Mutations in a minibinder directed at an AhpD family protein

The target was the alkylhydroperoxidase AhpD family core domain-containing protein of Amycolatopsis xylanica.

Target sequence: MNKRIQLTPGTPGPYKAMLALSAEVHSYAENAGLGKLTVELVKLRASQMNGCAFCLDMHSHETLKLGEDPRRIFVLDGWRETELFSDEERAALALTEEITRIGETQSVSDAVYAEATSVLTEDQYRAVAWLAVVINSFNRLAVTSHKPLPRKA

Starting binder sequence: ESLSEAILKYLEVKKKEAIERGLPVAKVLKEYAEHYGKDAKYEMDEEDKKVYKKLLKSYDKEINQ

A model of the two together, with the target as the first chain:
Amino acid sequence: MNKRIQLTPGTPGPYKAMLALSAEVHSYAENAGLGKLTVELVKLRASQMNGCAFCLDMHSHETLKLGEDPRRIFVLDGWRETELFSDEERAALALTEEITRIGETQSVSDAVYAEATSVLTEDQYRAVAWLAVVINSFNRLAVTSHKPLPRKA
Amino acid sequence: ESLSEAILKYLEVKKKEAIERGLPVAKVLKEYAEHYGKDAKYEMDEEDKKVYKKLLKSYDKEINQ
Repeated sequence: MNKRIQLTPGTPGPYKAMLALSAEVHSYAENAGLGKLTVELVKLRASQMNGCAFCLDMHSHETLKLGEDPRRIFVLDGWRETELFSDEERAALALTEEITRIGETQSVSDAVYAEATSVLTEDQYRAVAWLAVVINSFNRLAVTSHKPLPRKA
Repeated sequence: ESLSEAILKYLEVKKKEAIERGLPVAKVLKEYAEHYGKDAKYEMDEEDKKVYKKLLKSYDKEINQ
């Protein structure tokens, strides 16, 4: 894979602003009572869909540190076909998938919106949506730049 | 400006906000430091990591007093 100009160590102003935004969104999610594993599933699912290896490596390690069952990571692409994910997690995953696909579909469907808001509180719904936007932004920077995997991931 | 300097500036803003709202300052700052550091840690150099770890330990000490 060809080396490219890097976007997250080479743009310190924008990068620092994104880190602060991410910290705000994660704090909002915590205060909304969104599960810590749910937060990581949102980031993993978006990263799978965007093919962001750097983000998959990072967030797989982070969620395992939180006590995640590796099996749930292994089957995440097929989450609809299993009973391993809670109602909160399934609502968050469905919403995340549609937010991630907006560039292709130009929509988030009324069906997914209705399901998300019937399962999640208003603040939890906000947290998932913001988190999906933030992780998609990080995914795009990493994929665009061919960001190398960290040593000793 | 280093990442450790950036996180300290960010946390100073959050400290002022926590004081104004009457929130438990050390607990709030630990929360934000962890969220910021989780995203930034793969870009931290060795000095950044030392500062970051020391920072988290200081918040733990205050929380557990």

All structures and binding outcomes described here were computed, and none was measured.

The first variant introduced p.His35Gln and p.Asp39Glu into the binder's second helix, and predicted affinity fell. Gln35 still touched target Ala23 and His26 but lost the histidine's contact with Ser27 and hydrogen bond to Glu30. Glu39 lay against target Leu19, giving up the aspartate's hydrogen bond to Ser22. The lost polar contacts may explain the decline, and the starting sequence remained the working design.

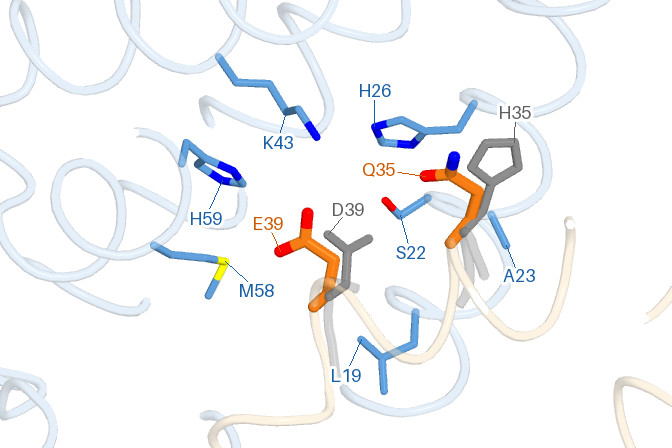
Binder mutations p.His35Gln and p.Asp39Glu near target Leu19, Ser22, Ala23 and His26, with old side chains gray, new ones orange and target residues blue. In every panel, a dashed line is a polar contact in that particular model; the description keeps to bonds found in a majority of the models.

With p.Tyr32Met and p.Tyr42His, the binder outperformed the working design in silico. Met32 covered target Ala23, Glu24 and Ser27 as the tyrosine had, though without the hydrogen bond to Ser27. The smaller ring of His42 preserved contact with target Phe54, Met58 and Pro150. Elsewhere, binder Leu3 reached target Lys16, and binder Glu43 lost its hydrogen bond to target Thr8. These changes did not clearly explain the gain. Both mutations were carried forward.

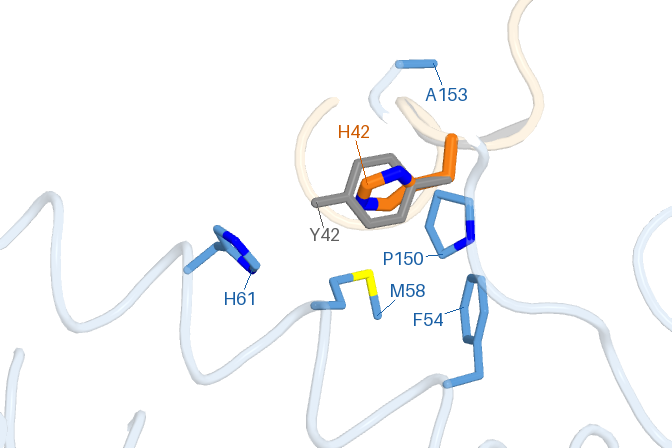
Binder mutation p.Tyr42His beside target Phe54, Met58 and Pro150.

Pairing p.Glu31Gln with p.Asp39Glu decreased predicted affinity. Gln31 replaced a like-charge approach to target Glu30 with a hydrogen bond, an apparently favorable exchange. Glu39, however, settled against target Leu19 and Phe138 with no bond to Ser22, and binder His42 lost contact with target Pro150. An unpartnered carboxylate beside hydrophobic residues may have outweighed any benefit, and the variant was discarded.

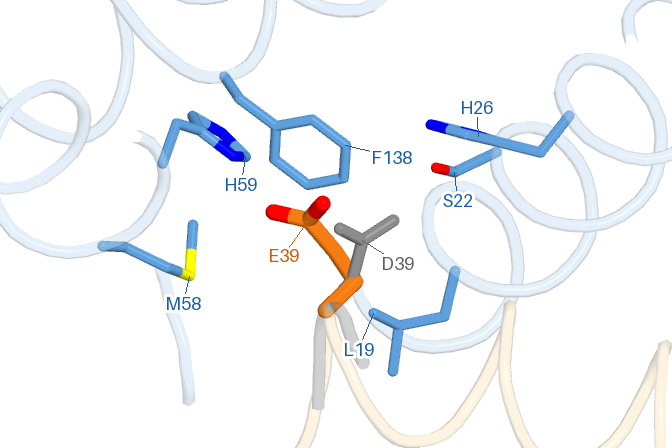
Binder mutation p.Asp39Glu among target Leu19, Ser22, His26 and Phe138.

A variant carrying p.Met32Tyr and p.Asp39Glu underperformed in silico. The restored tyrosine regained its hydrogen bond to target Ser27, while Glu39 exchanged the bond to target Ser22 for a backbone hydrogen bond with target Tyr15. Loss of the serine contact was again a plausible cost, and the working design stood.

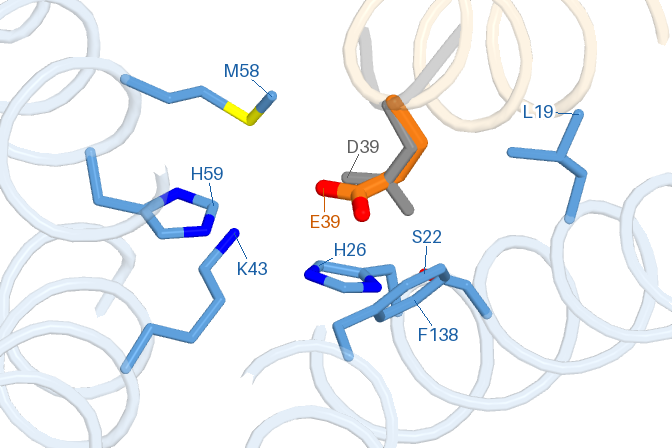
Binder mutation p.Asp39Glu with target Leu19, Ser22, Met58 and Phe138.

When p.Glu31Gln was combined with p.Met32Tyr, predicted affinity rose. In place of an acid facing target Glu30, the neutral amide of Gln31 hydrogen-bonded to target Glu30 and Asn31 and rested against Ser27. Tyr32 touched target Glu24 and Ser27 but not Ala23, which binder Tyr36 now contacted. Relief of charge repulsion probably helped, although neither mutation was tested alone. Each had underperformed alongside p.Asp39Glu, which suggested that Glu39 had been the liability in those pairings. Both entered the working design.

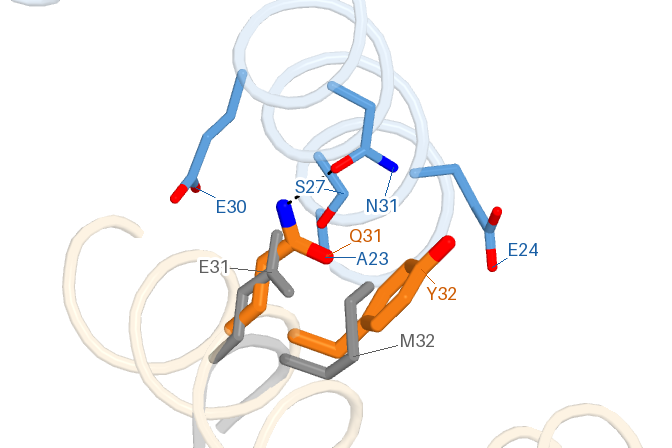
Binder mutations p.Glu31Gln and p.Met32Tyr facing target Glu24, Ser27, Glu30 and Asn31.

The combination of p.Tyr10Pro and p.Tyr32Arg was predicted to be severely damaging and was rejected. Tyr10, in the binder's first helix, had covered target Ala20 and Ala23 and hydrogen-bonded to Glu24, which binder Tyr32 also touched. The variant could not be placed reliably on the target, so its contacts were unknown. Proline may have disrupted the helix, and charged arginine may have been a poor substitute for a largely nonpolar side chain.

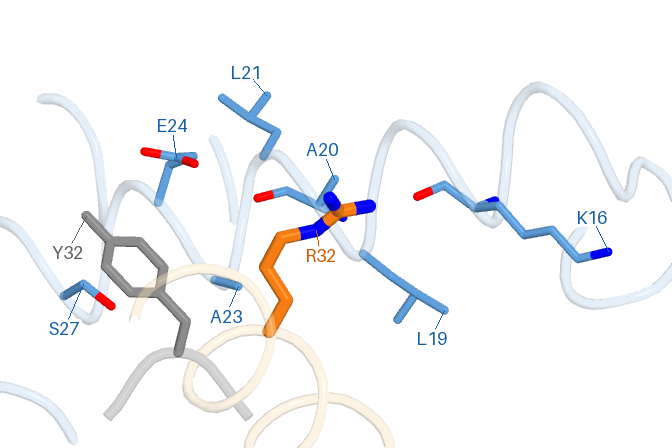
Binder mutation p.Tyr32Arg, laid onto the working design's pose, near target Ala23, Glu24 and Ser27.

Predicted affinity decreased steeply with p.Tyr32His and p.Glu43Arg, leaving the working design unchanged. Tyr32 had rested on target Glu24 and Ser27, while Glu43 had lain against target Pro9 and Tyr15 and formed a salt bridge with Lys147. The new binding mode was uncertain, but reversing the charge at position 43 would be expected to turn that attraction into repulsion.

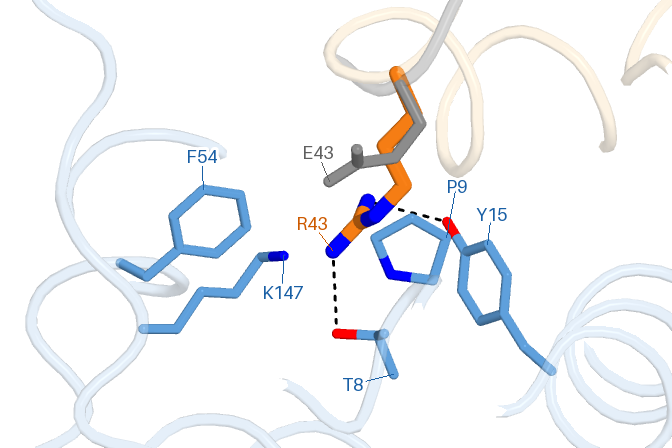
Binder mutation p.Glu43Arg near target Pro9, Tyr15 and Lys147.

Introducing p.Tyr10His with p.Tyr36Glu made predicted affinity fall sharply, and neither was kept. No dependable bound arrangement emerged. Between them, the two tyrosines had covered target Leu19, Ala20 and Ala23. Alanines leave a flat, nonpolar helical surface that suits broad rings, and a smaller polar ring and a carboxylate probably matched it poorly.

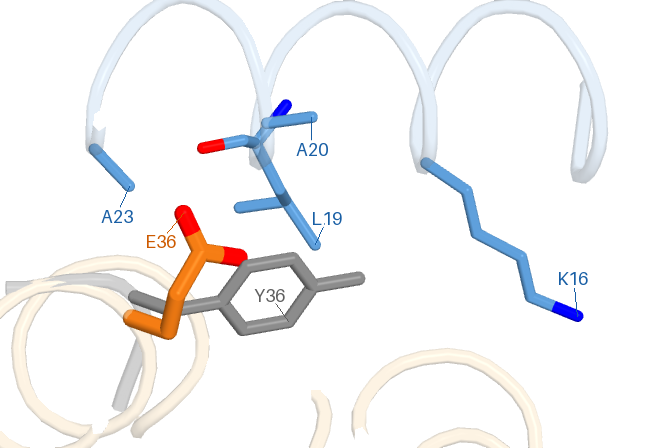
Binder mutation p.Tyr36Glu, superimposed on the working design's pose, with target Leu19, Ala20 and Ala23.

For p.Leu3Ala together with p.Lys41Arg, predicted affinity decreased. Leu3 had only grazed target Tyr15, Lys16 and Leu19, and alanine made no persistent contact. Arg41 reproduced the lysine's salt bridge with target Glu62 and its proximity to the like-charged Lys65. Binder Glu1 also traded its backbone hydrogen bond with target Lys16 for simple contact. Weaker anchoring of the binder's N-terminus was possible, but the contacts offered no firm explanation. Both mutations were dropped.

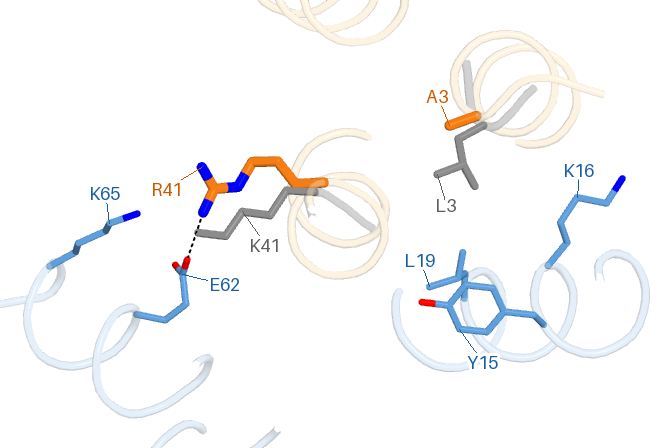
Binder mutations p.Leu3Ala and p.Lys41Arg with target Tyr15, Lys16, Leu19, Glu62 and Lys65.

The variant bearing p.Gln31Asn and p.Lys41Glu greatly underperformed in silico and was set aside. One methylene shorter than glutamine, binder Asn31 scarcely reached target Ser27 and Glu30 and lost both hydrogen bonds. Glu41 replaced the salt bridge to target Glu62 with two neighboring negative charges, and binder Tyr36 lost contact with target Ala23. Insufficient reach and repulsion could each have contributed.

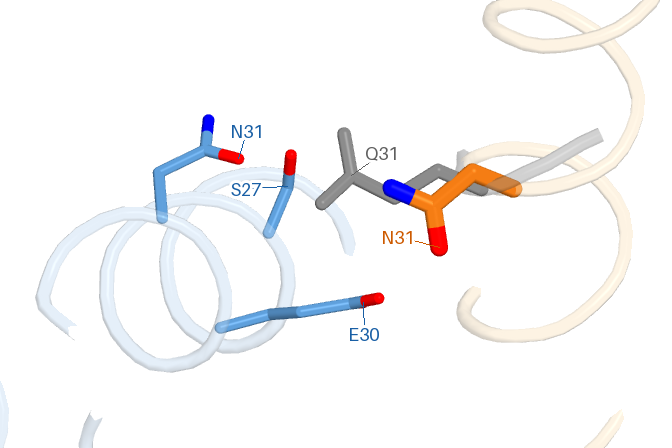
Binder mutation p.Gln31Asn opposite target Ser27, Glu30 and Asn31.

Together, p.Tyr32Arg and p.Tyr36Arg were predicted to be highly damaging, and the tyrosines were retained. Their rings had spanned the target helix from Leu19 to Ser27, whereas the variant gave no trustworthy complex. Two flexible cations were probably ill suited to the nonpolar patch formed by target Leu19, Ala20 and Ala23, despite the nearby Glu24.

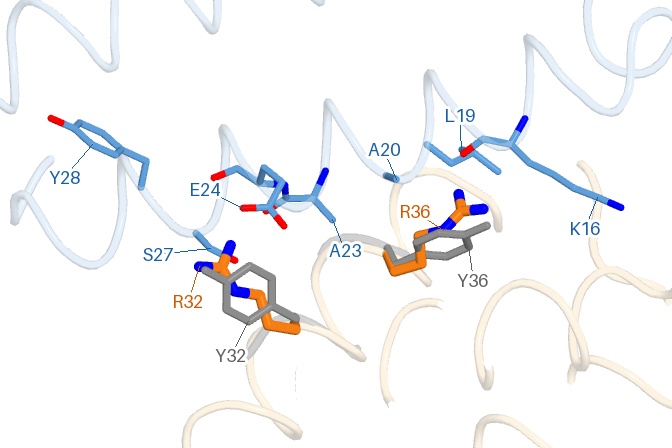
Binder mutations p.Tyr32Arg and p.Tyr36Arg, overlaid on the working design's pose, along target Leu19, Ala20, Ala23, Glu24 and Ser27.

With p.His35Gln and p.Asp39Phe, predicted affinity fell substantially. Gln35 kept the hydrogen bond to target Glu30 but no longer touched Ser27. Phe39 nestled against target Leu19, Met58 and Phe138, yet its ring could not replace the aspartate's hydrogen bond to Ser22. Added hydrophobic contact apparently did not compensate for these losses, and neither mutation was adopted.

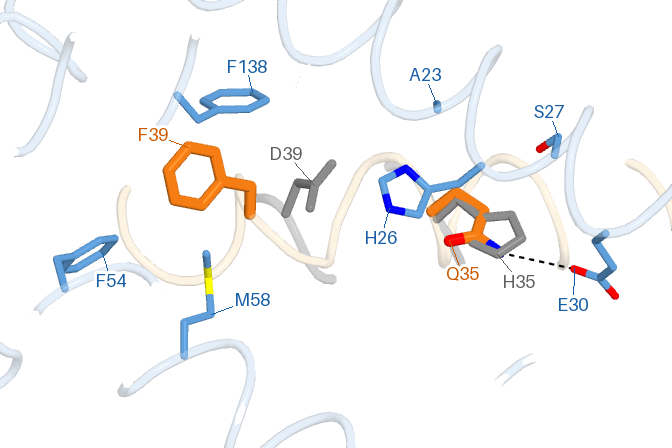
Binder mutations p.His35Gln and p.Asp39Phe among target His26, Ser27, Glu30, Met58 and Phe138.

Combining p.Glu34Lys with p.Asp39Glu increased predicted affinity, and both joined the working design. This time Glu39 kept the hydrogen bond to target Ser22 while also contacting Leu19 and Phe138. Neither glutamate nor lysine at binder position 34 made a lasting contact with the target. The lysine may have acted through longer-range electrostatics or the binder's own helix, but its contribution was not isolated. The retained serine bond plausibly distinguished this variant from earlier ones containing Glu39.

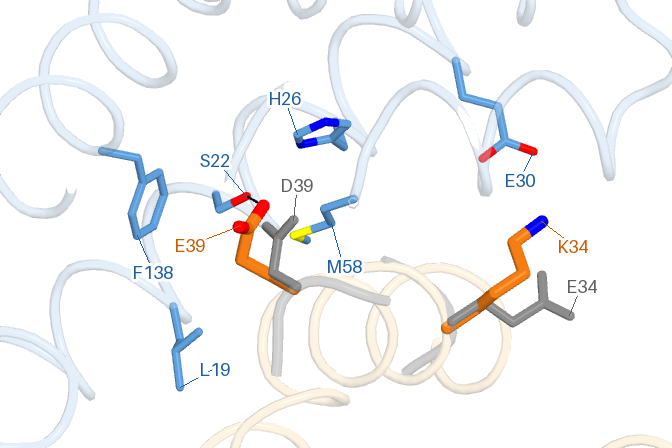
Binder mutations p.Glu34Lys and p.Asp39Glu with target Leu19, Ser22, Glu30 and Phe138.

A large decrease in predicted affinity followed p.Ala40Leu and p.Glu43Ala, which were not retained. Ala40 had sat against target Leu19, where leucine may have been too bulky, and alanine at position 43 could not form the salt bridge with target Lys147. Without a reliable model of the complex, both explanations remained tentative.

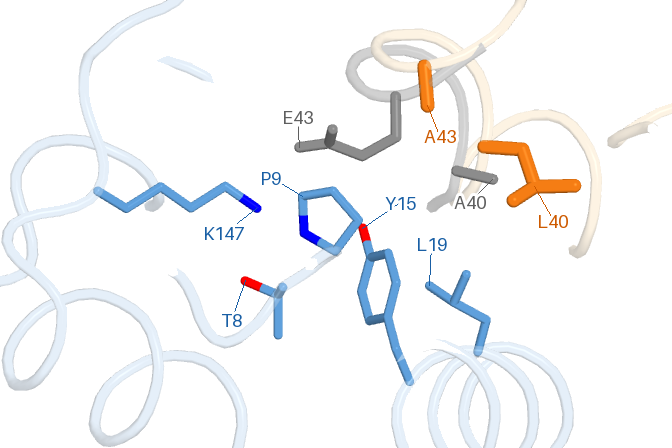
Binder mutations p.Ala40Leu and p.Glu43Ala beside target Pro9, Tyr15, Leu19 and Lys147.

The pair p.Glu39Gln and p.Glu43Lys underperformed by a wide margin in silico and was rejected. The glutamates had engaged target Ser22 and Lys147, respectively, but the variant's placement was unresolved. Glutamine could in principle still bond to a serine, whereas lysine at position 43 would presumably repel the target lysine. Their effects could not be separated.

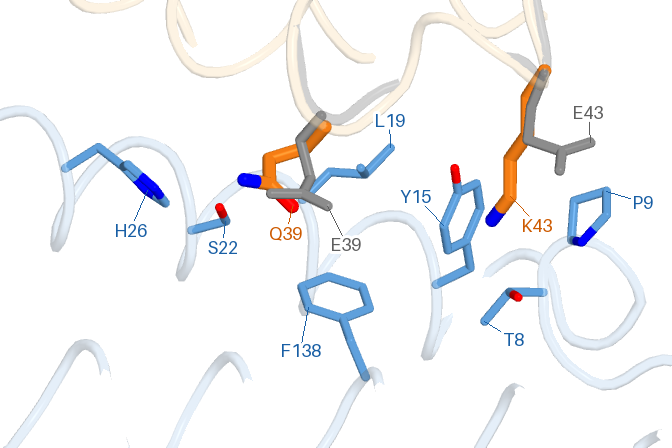
Binder mutations p.Glu39Gln and p.Glu43Lys, laid onto the working design's pose, near target Pro9, Tyr15, Leu19 and Ser22.

Introducing p.His35Thr and p.Glu43Tyr was predicted to be strongly damaging, and the working design stood. No convincing bound structure was obtained. Threonine, short and less favorable in helices, probably could not match the histidine's reach across target Ala23, His26, Ser27 and Glu30, and tyrosine offered no negative charge to target Lys147.

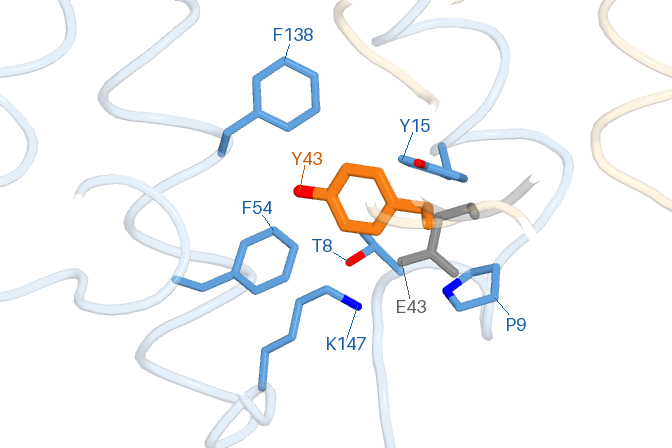
Binder mutation p.Glu43Tyr among target Thr8, Pro9, Tyr15 and Lys147.

The best design overall carried p.Glu31Gln, p.Glu34Lys, p.Asp39Glu and p.Tyr42His, with position 32 returned to tyrosine. It far outperformed the starting binder in silico, and its interface was predicted with confidence.

Final binder sequence: ESLSEAILKYLEVKKKEAIERGLPVAKVLKQYAKHYGKEAKHEMDEEDKKVYKKLLKSYDKEINQ

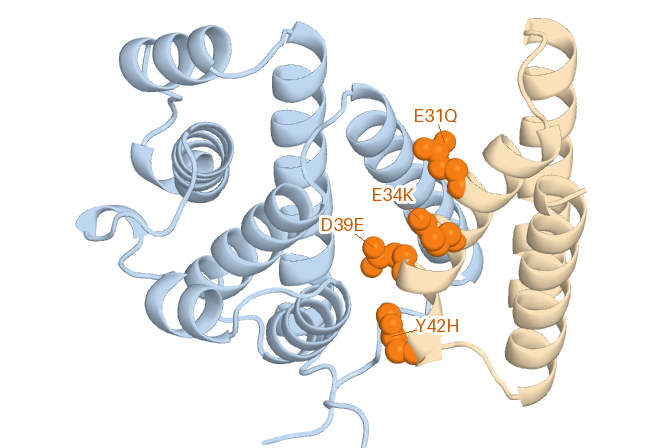
The final complex, with the target pale blue, the binder pale orange and side chains that differ from the start as orange spheres.

Overall, the predictions favored a binder that covered the target helix from Lys16 to Asn31 with rings flanked by polar partners. Binder Tyr10 and Tyr36 covered the target's Leu19, Ala20 and Ala23 patch, beside tyrosine or methionine at position 32. Binder Gln31 and His35 hydrogen-bonded to target Glu30, and position 39 was best served by an acid that kept its bond to target Ser22. A small Ala40 fitted against target Leu19, and a ring at position 42 met target Phe54 and Met58. Salt bridges joined binder Glu1, Lys14, Lys41 and Glu43 to target Lys16, Glu24, Glu62 and Lys147, respectively. Because mutations came in pairs, individual preferences remained inferences, but the predictions disfavored charges in place of the central tyrosines, proline in the first helix, an acid at position 41, loss of the bond to target Ser22, and every tested replacement of binder Glu43.